User: This site mixes greasy helical surface with exposed acidic side chains, so a binder has to cover nonpolar patches without stranding charges. The target is an NADPH-dependent FMN reductase-like domain-containing protein from Alcaligenaceae, and the binder is an 87-residue minibinder.

Target: MNNAPLLLIVWHSRTGAAQAMAQAAADGARDVATWAANEQAAEPAQPGTKPGSSAATGAAGDNVLRVSLMQADDVRIDDLLESDAYLFCAPENLGSLSGAMKEFFDRCYYGALDADGGSLIGGRPYGLMISAGSDGSGAARQAERICTGWRLRQAAAPLIARNGAQTPSQILAPKIVAPAILQDCKDLGGLLAGLLLMGS

Starting binder: DDDDDDDDDDDDDDDDSRKELRLQIIEEIIKMKDNIKTEIKSIKKKLKEAGSGEMRKALKKIIKKLKVMIKFLEYLLKRILKRLAKQ

A model of the two together, with the target as the first chain:
Amino acid sequence: MNNAPLLLIVWHSRTGAAQAMAQAAADGARDVATWAANEQAAEPAQPGTKPGSSAATGAAGDNVLRVSLMQADDVRIDDLLESDAYLFCAPENLGSLSGAMKEFFDRCYYGALDADGGSLIGGRPYGLMISAGSDGSGAARQAERICTGWRLRQAAAPLIARNGAQTPSQILAPKIVAPAILQDCKDLGGLLAGLLLMGS
Amino acid sequence: DDDDDDDDDDDDDDDDSRKELRLQIIEEIIKMKDNIKTEIKSIKKKLKEAGSGEMRKALKKIIKKLKVMIKFLEYLLKRILKRLAKQ
């Protein structure tokens, strides 16, 4: 049984922006796991120990930290309960979270509460990534309120990626996320991975 | 002589929310690093008082693991600080 801590990245995307952001955060978290696994493999060998394996791959990183990247529609309450930290990544549509992401929250919210009204996932860290045309703050506030209801600990300010789309055709077009924004997503994923490795 | 490894910068960094994110990530990393340093200091004190060789070996192993975590946090911090140093 793999007992390594688990980061769950829940995402929804219409035009590719949130998908790319979620993947970048997963990449950042997995890079941290690989780095940590390599540091463990470099520990001094005890006498009689078999020669060490080569440098750890992504699979060896899974022994240190697991990362699960799931679309919002696929996530069930058990996925939340088994995870130790979260990233939620979705577009703002019409001033709110996209419908699929809000449906995920609606579907899972009460399952994470215990009989006394406390949270079964309380205290676990989370981060938030929003793609938007010009704003994103409405979706971010909505997600923050829900996560506060779950008593999650916000690890950092919401990452809001604004692409400037204004016309319907721009809004509906596939999006490419700027490399600097993807690097911020990667760093946020790395932060959450670091928090899990530290047991905070 | 360079191309695009630095600010090409038609307003690449205009979003206060992303600056706030980077600063908060840095702040969290610094807090984690300080907490680890405090824990190492505590364990070194226990190491001086340990009576058995097995206890000393266990405490040294914990110190080594914590130092690895400091290296990791310094790697993350360096990466993020480099981007902020571009202003």

How do they meet?

Reply: Every structure and binding effect here is computed, not measured. The binder's first helix runs past target Ala156, Leu159, Leu191 and Met198, and its second meets target Trp35. Both present arginines to the acidic pair Asp184 and Asp187. Each trial is compared with the template, the best design so far.

User: Does Arg18Met give the target a stronger partner?

Reply: No, a weaker one is predicted. Binder Arg18, in the first helix, lies against target Ile181 and forms a salt bridge with Asp184. Methionine cannot pair with an acid, but the variant has no reliable pose, so the cause is uncertain.

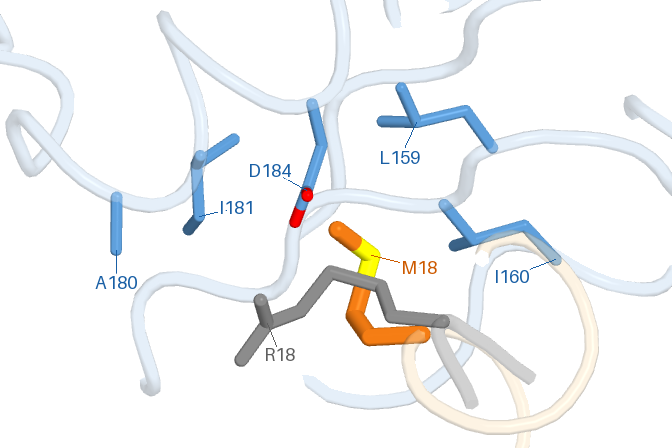
Arg18Met near target Ile181 and Asp184, with the old side chain gray, the new one orange and target residues blue. Throughout, dashed lines are the polar contacts of just the one model drawn; the description keeps to bonds found in a majority of the models.

User: Does Gln24Phe/Ile25Val/Leu76Tyr make it bind better?

Reply: No, predicted binding is far worse. In the template, Gln24 hydrogen-bonds to the backbone of target Ala157, Ile25 meets Asp187 and Leu191, and second-helix Leu76 grazes Val32 and Gly190. The variant cannot be placed with confidence, and no single substitution can be blamed.

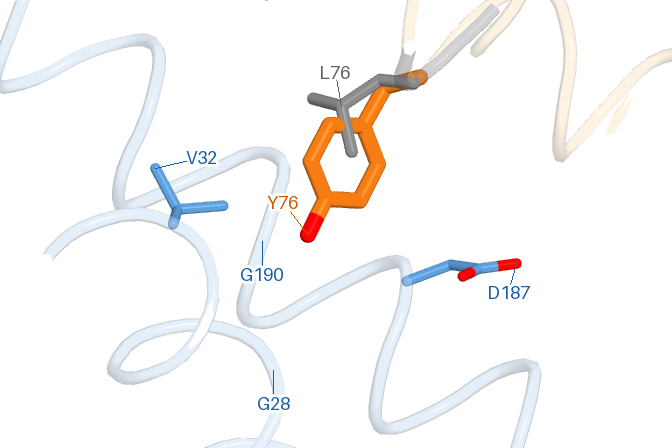
Leu76Tyr near target Val32, Asp187 and Gly190.

User: Is the binder improved by Ile25Met?

Reply: It appears so in the predictions, and this becomes the template. Methionine keeps isoleucine's contacts with target Asp187 and Leu191 and also reaches Leu188. A longer, flexible chain probably fits this nonpolar patch better.

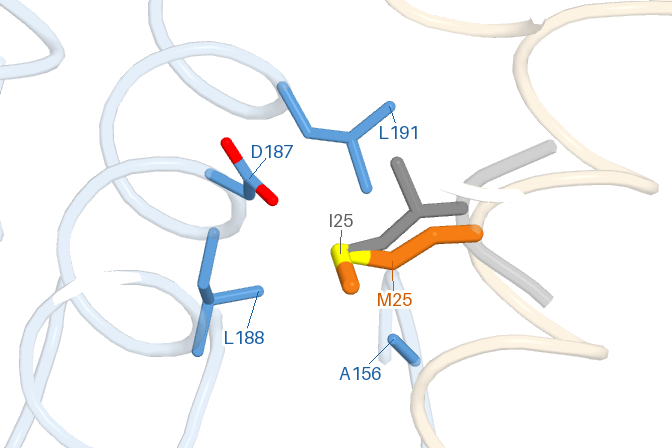
Ile25Met among target Asp187, Leu188 and Leu191.

User: Would you expect Leu21Phe to help it engage the target?

Reply: No, predicted engagement seems unaffected, so the template stays. The first-helix ring keeps target Leu159, trades Ala156 for Asp184 and Leu188, and coincides with Arg18 losing its salt bridge. Gains and losses may cancel.

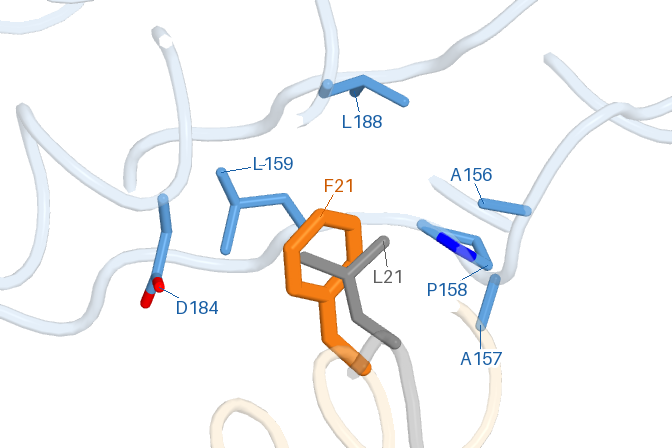
Leu21Phe near target Leu159, Asp184 and Leu188.

User: Compared with the template, does Leu21Phe/Val68Phe/Tyr75Arg improve binding?

Reply: Yes, computed binding improves, and all three carry forward. Phe21 makes the same contacts as in the previous trial. In the second helix, Phe68 meets target Trp35 and Glu39 as valine does, while neither residue at 75 holds a steady contact. Since Leu21Phe alone is neutral, the gain presumably needs at least one of the others. Arg18's salt bridge is again lost, so it looks dispensable here.

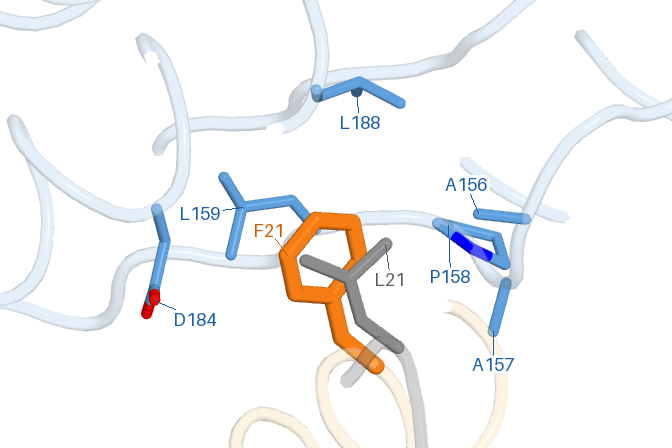
Leu21Phe beside target Ala156, Leu159, Asp184 and Leu188.

User: Does Ser17Ala/Glu28Tyr/Met32Val make a stronger partner?

Reply: No, the prediction is a weaker one. Along the first helix, Ala17 loses serine's hydrogen bond to target Arg162. Tyr28 hydrogen-bonds to Arg153 and reaches Leu191 and Leu195, where glutamate only skims Ala155. Val32 keeps Met198 but gives up methionine's hold on those leucines. The losses may outweigh what tyrosine adds.

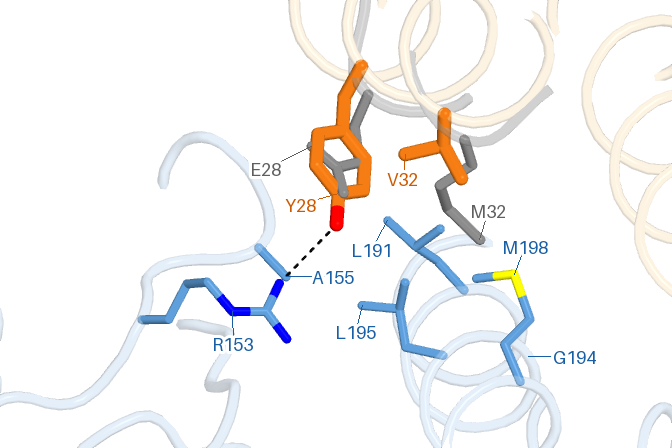
Glu28Tyr and Met32Val near target Arg153, Leu191, Leu195 and Met198.

User: Does Ala50Ser make it bind better?

Reply: No, modelled binding stays about the same, and the template stands. Position 50 lies in a binder loop, where neither side chain steadily touches the target.

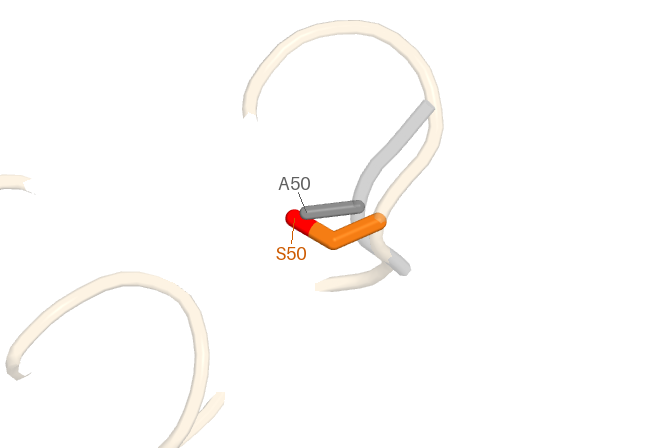
Ala50Ser, with no target residue close enough to draw.

User: Is the binder improved by Gln24Glu?

Reply: It appears not; predicted binding hardly changes, so Gln24 stays. Both side chains rest against target Ala157. Glutamate adds a hydrogen bond to its backbone, but the cost of partly burying a charge may offset that.

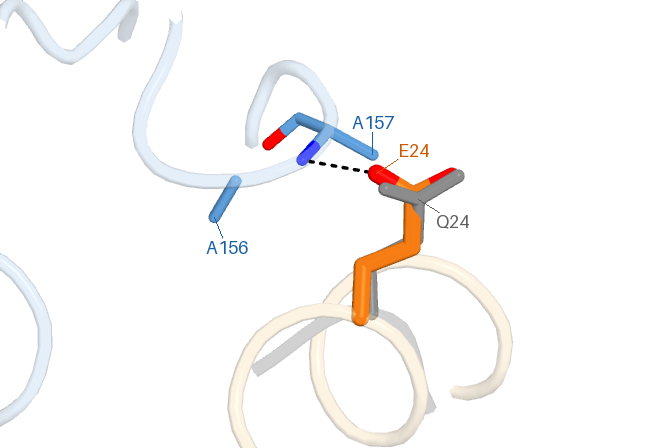
Gln24Glu beside target Ala156 and Ala157.

User: Would you expect Phe68Leu to help?

Reply: No, engagement looks unaffected in the model, and Phe68 remains. Leucine touches target Trp35 and Glu39 just as phenylalanine does, which suggests that an aromatic ring is not required there.

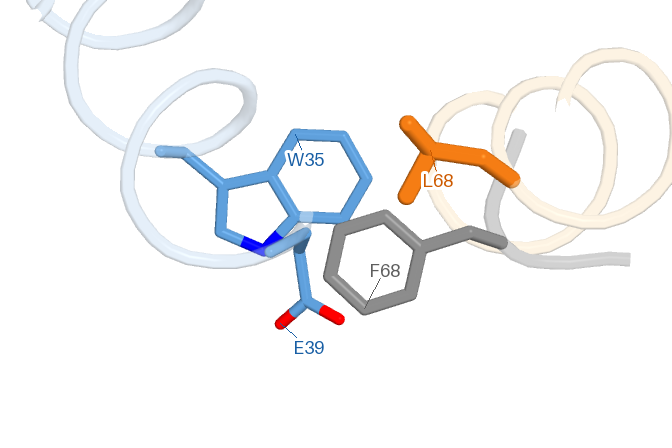
Phe68Leu against target Trp35 and Glu39.

User: Against the template, does Glu28Asp/Ile29Glu/Arg83Lys improve binding?

Reply: No, predicted binding declines. Binder positions 28 and 29 only brush the target, before and after. Second-helix Arg83 touches target Gln183 and forms salt bridges with Asp184 and Asp187, whereas Lys83 merely skims Ala180. Arginine's broad guanidinium group may span the acids better, although Glu29 also puts a charge near Leu191, and the effects cannot be separated.

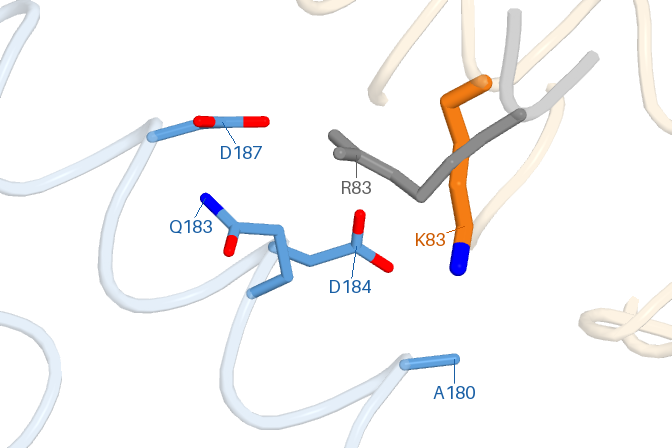
Arg83Lys near target Gln183, Asp184 and Asp187.

User: Does Met25Phe/Met69Arg/Leu76Val give a stronger partner?

Reply: No, a far weaker one is predicted. Phe25 keeps most of methionine's contacts but loses target Ala156. Second-helix Arg69 hydrogen-bonds to the backbone of Met198 but leaves Gly194 and Leu197, and the shorter Val76 no longer reaches Asp187 or Leu191. Binder Met32 and Ile36 also lose target Met198. Together, the substitutions seem to loosen the nonpolar core.

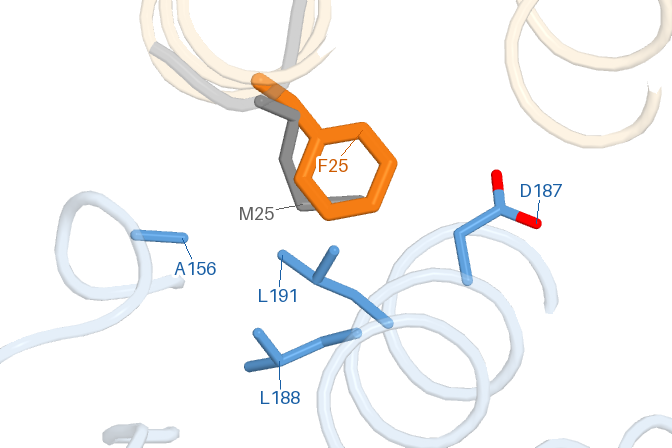
Met25Phe near target Ala156, Leu188 and Leu191.

User: Does Lys61Leu make it bind better?

Reply: No, computed binding is about the same, and the template is kept. At this second-helix position, neither lysine nor leucine makes a lasting target contact.

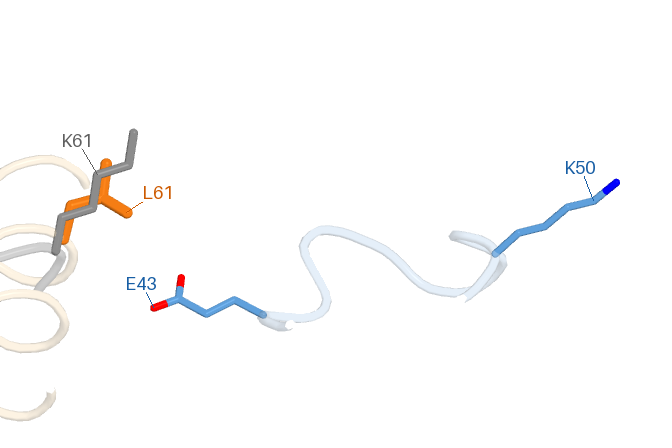
Lys61Leu near target Glu43 and Lys50.

User: Is the binder improved by Lys61Met?

Reply: It appears not; the prediction is level, so Lys61 stays. Methionine finds no steady partner either, and nonpolar surface here seems to have nothing to cover.

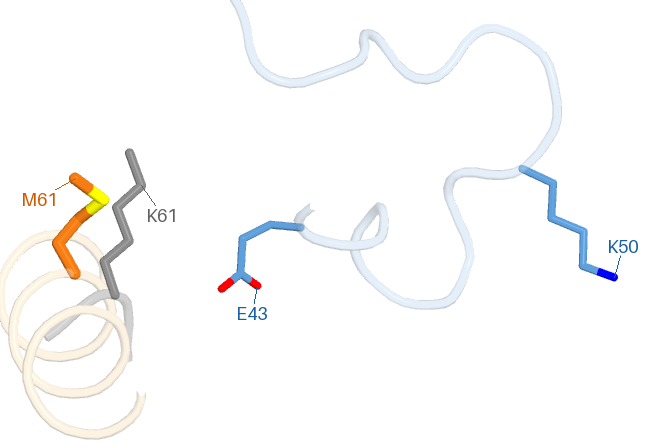
Lys61Met with target Glu43 and Lys50.

User: Would you expect Lys65Met to help?

Reply: Yes, it is predicted to help greatly, and it joins the template. One helical turn beyond position 61, Lys65 hydrogen-bonds to the backbone of target Leu197. Methionine instead settles against Ala36 and Gln40, probably filling that space without the cost of stripping water from a charge. Elsewhere, binder Asp15 gains a salt bridge with target Arg162, and Gln24 regains its hydrogen bond to Ala157.

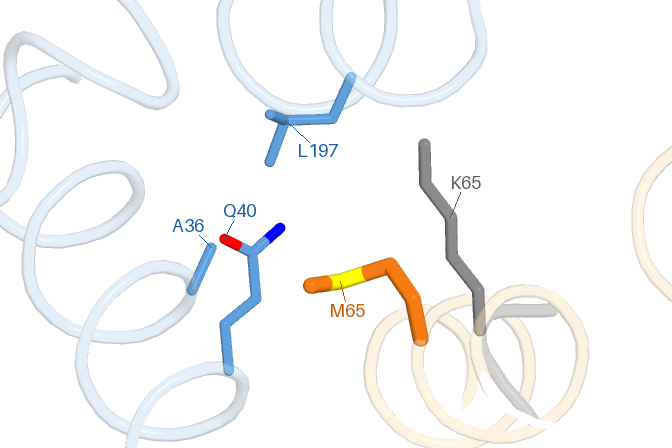
Lys65Met near target Ala36, Gln40 and Leu197.

User: Compared with the template, does Met69Asn improve binding?

Reply: No, predicted binding declines sharply. Met69 covers target Gly194 and Leu197, while the short, polar asparagine touches only Met198. Binder Met32 also loses Gly194, and Ile36 loses Met198. Arginine gives up the same patch in its own trial, so this spot seems to favor a nonpolar chain.

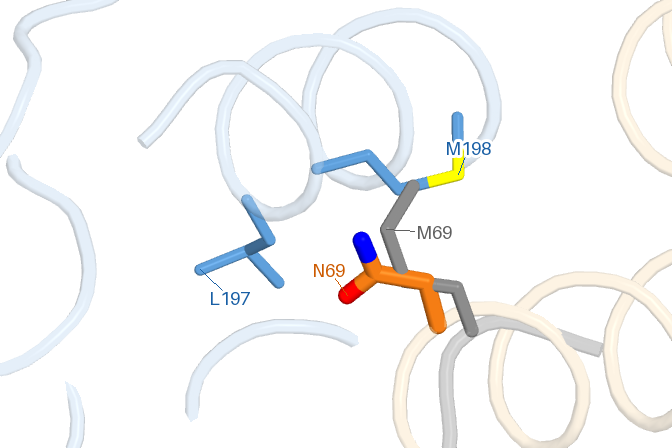
Met69Asn near target Leu197 and Met198, with the old binder laid onto the new pose.

User: Which design comes out best?

Reply: The one carrying Leu21Phe/Ile25Met/Lys65Met/Val68Phe/Tyr75Arg. It is predicted to bind far better than the start, with a confidently modelled interface.

Final binder: DDDDDDDDDDDDDDDDSRKEFRLQMIEEIIKMKDNIKTEIKSIKKKLKEAGSGEMRKALKKIIKMLKFMIKFLERLLKRILKRLAKQ

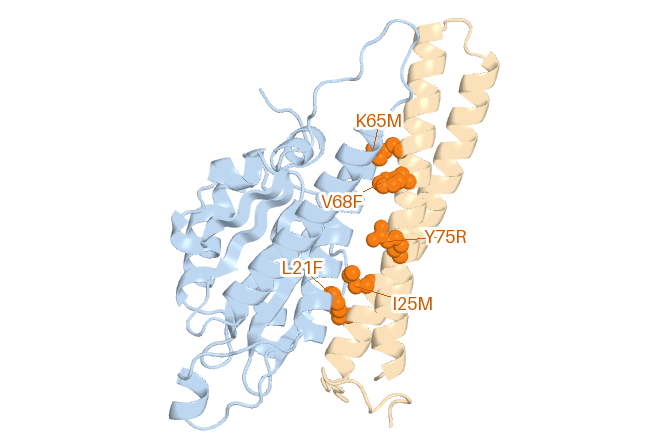
The final complex, with the target pale blue, the binder pale orange and side chains that differ from the start as orange spheres.

User: What does this target want from a binder?

Reply: The predictions favor long, flexible nonpolar side chains at the center. The clearest cases are Met25 against target Leu188 and Leu191, Met65 against Ala36 and Gln40, and Met69 over Gly194 and Leu197. Met32 and Leu76 appear to support them, though they change only alongside other substitutions. Leucine and phenylalanine do about equally well at binder positions 21 and 68.

The acidic patch of Asp184 and Asp187 is met by binder Arg22, Arg79 and Arg83, and the predictions also favor keeping Arg18, for reasons the contacts leave unclear. Positions 50 and 61 offer little with the residues tried, and glutamate serves as well as glutamine at 24. Avoid a polar residue at 69, and be wary of shortening the side chains at 25, 32 and 76 or replacing Arg83.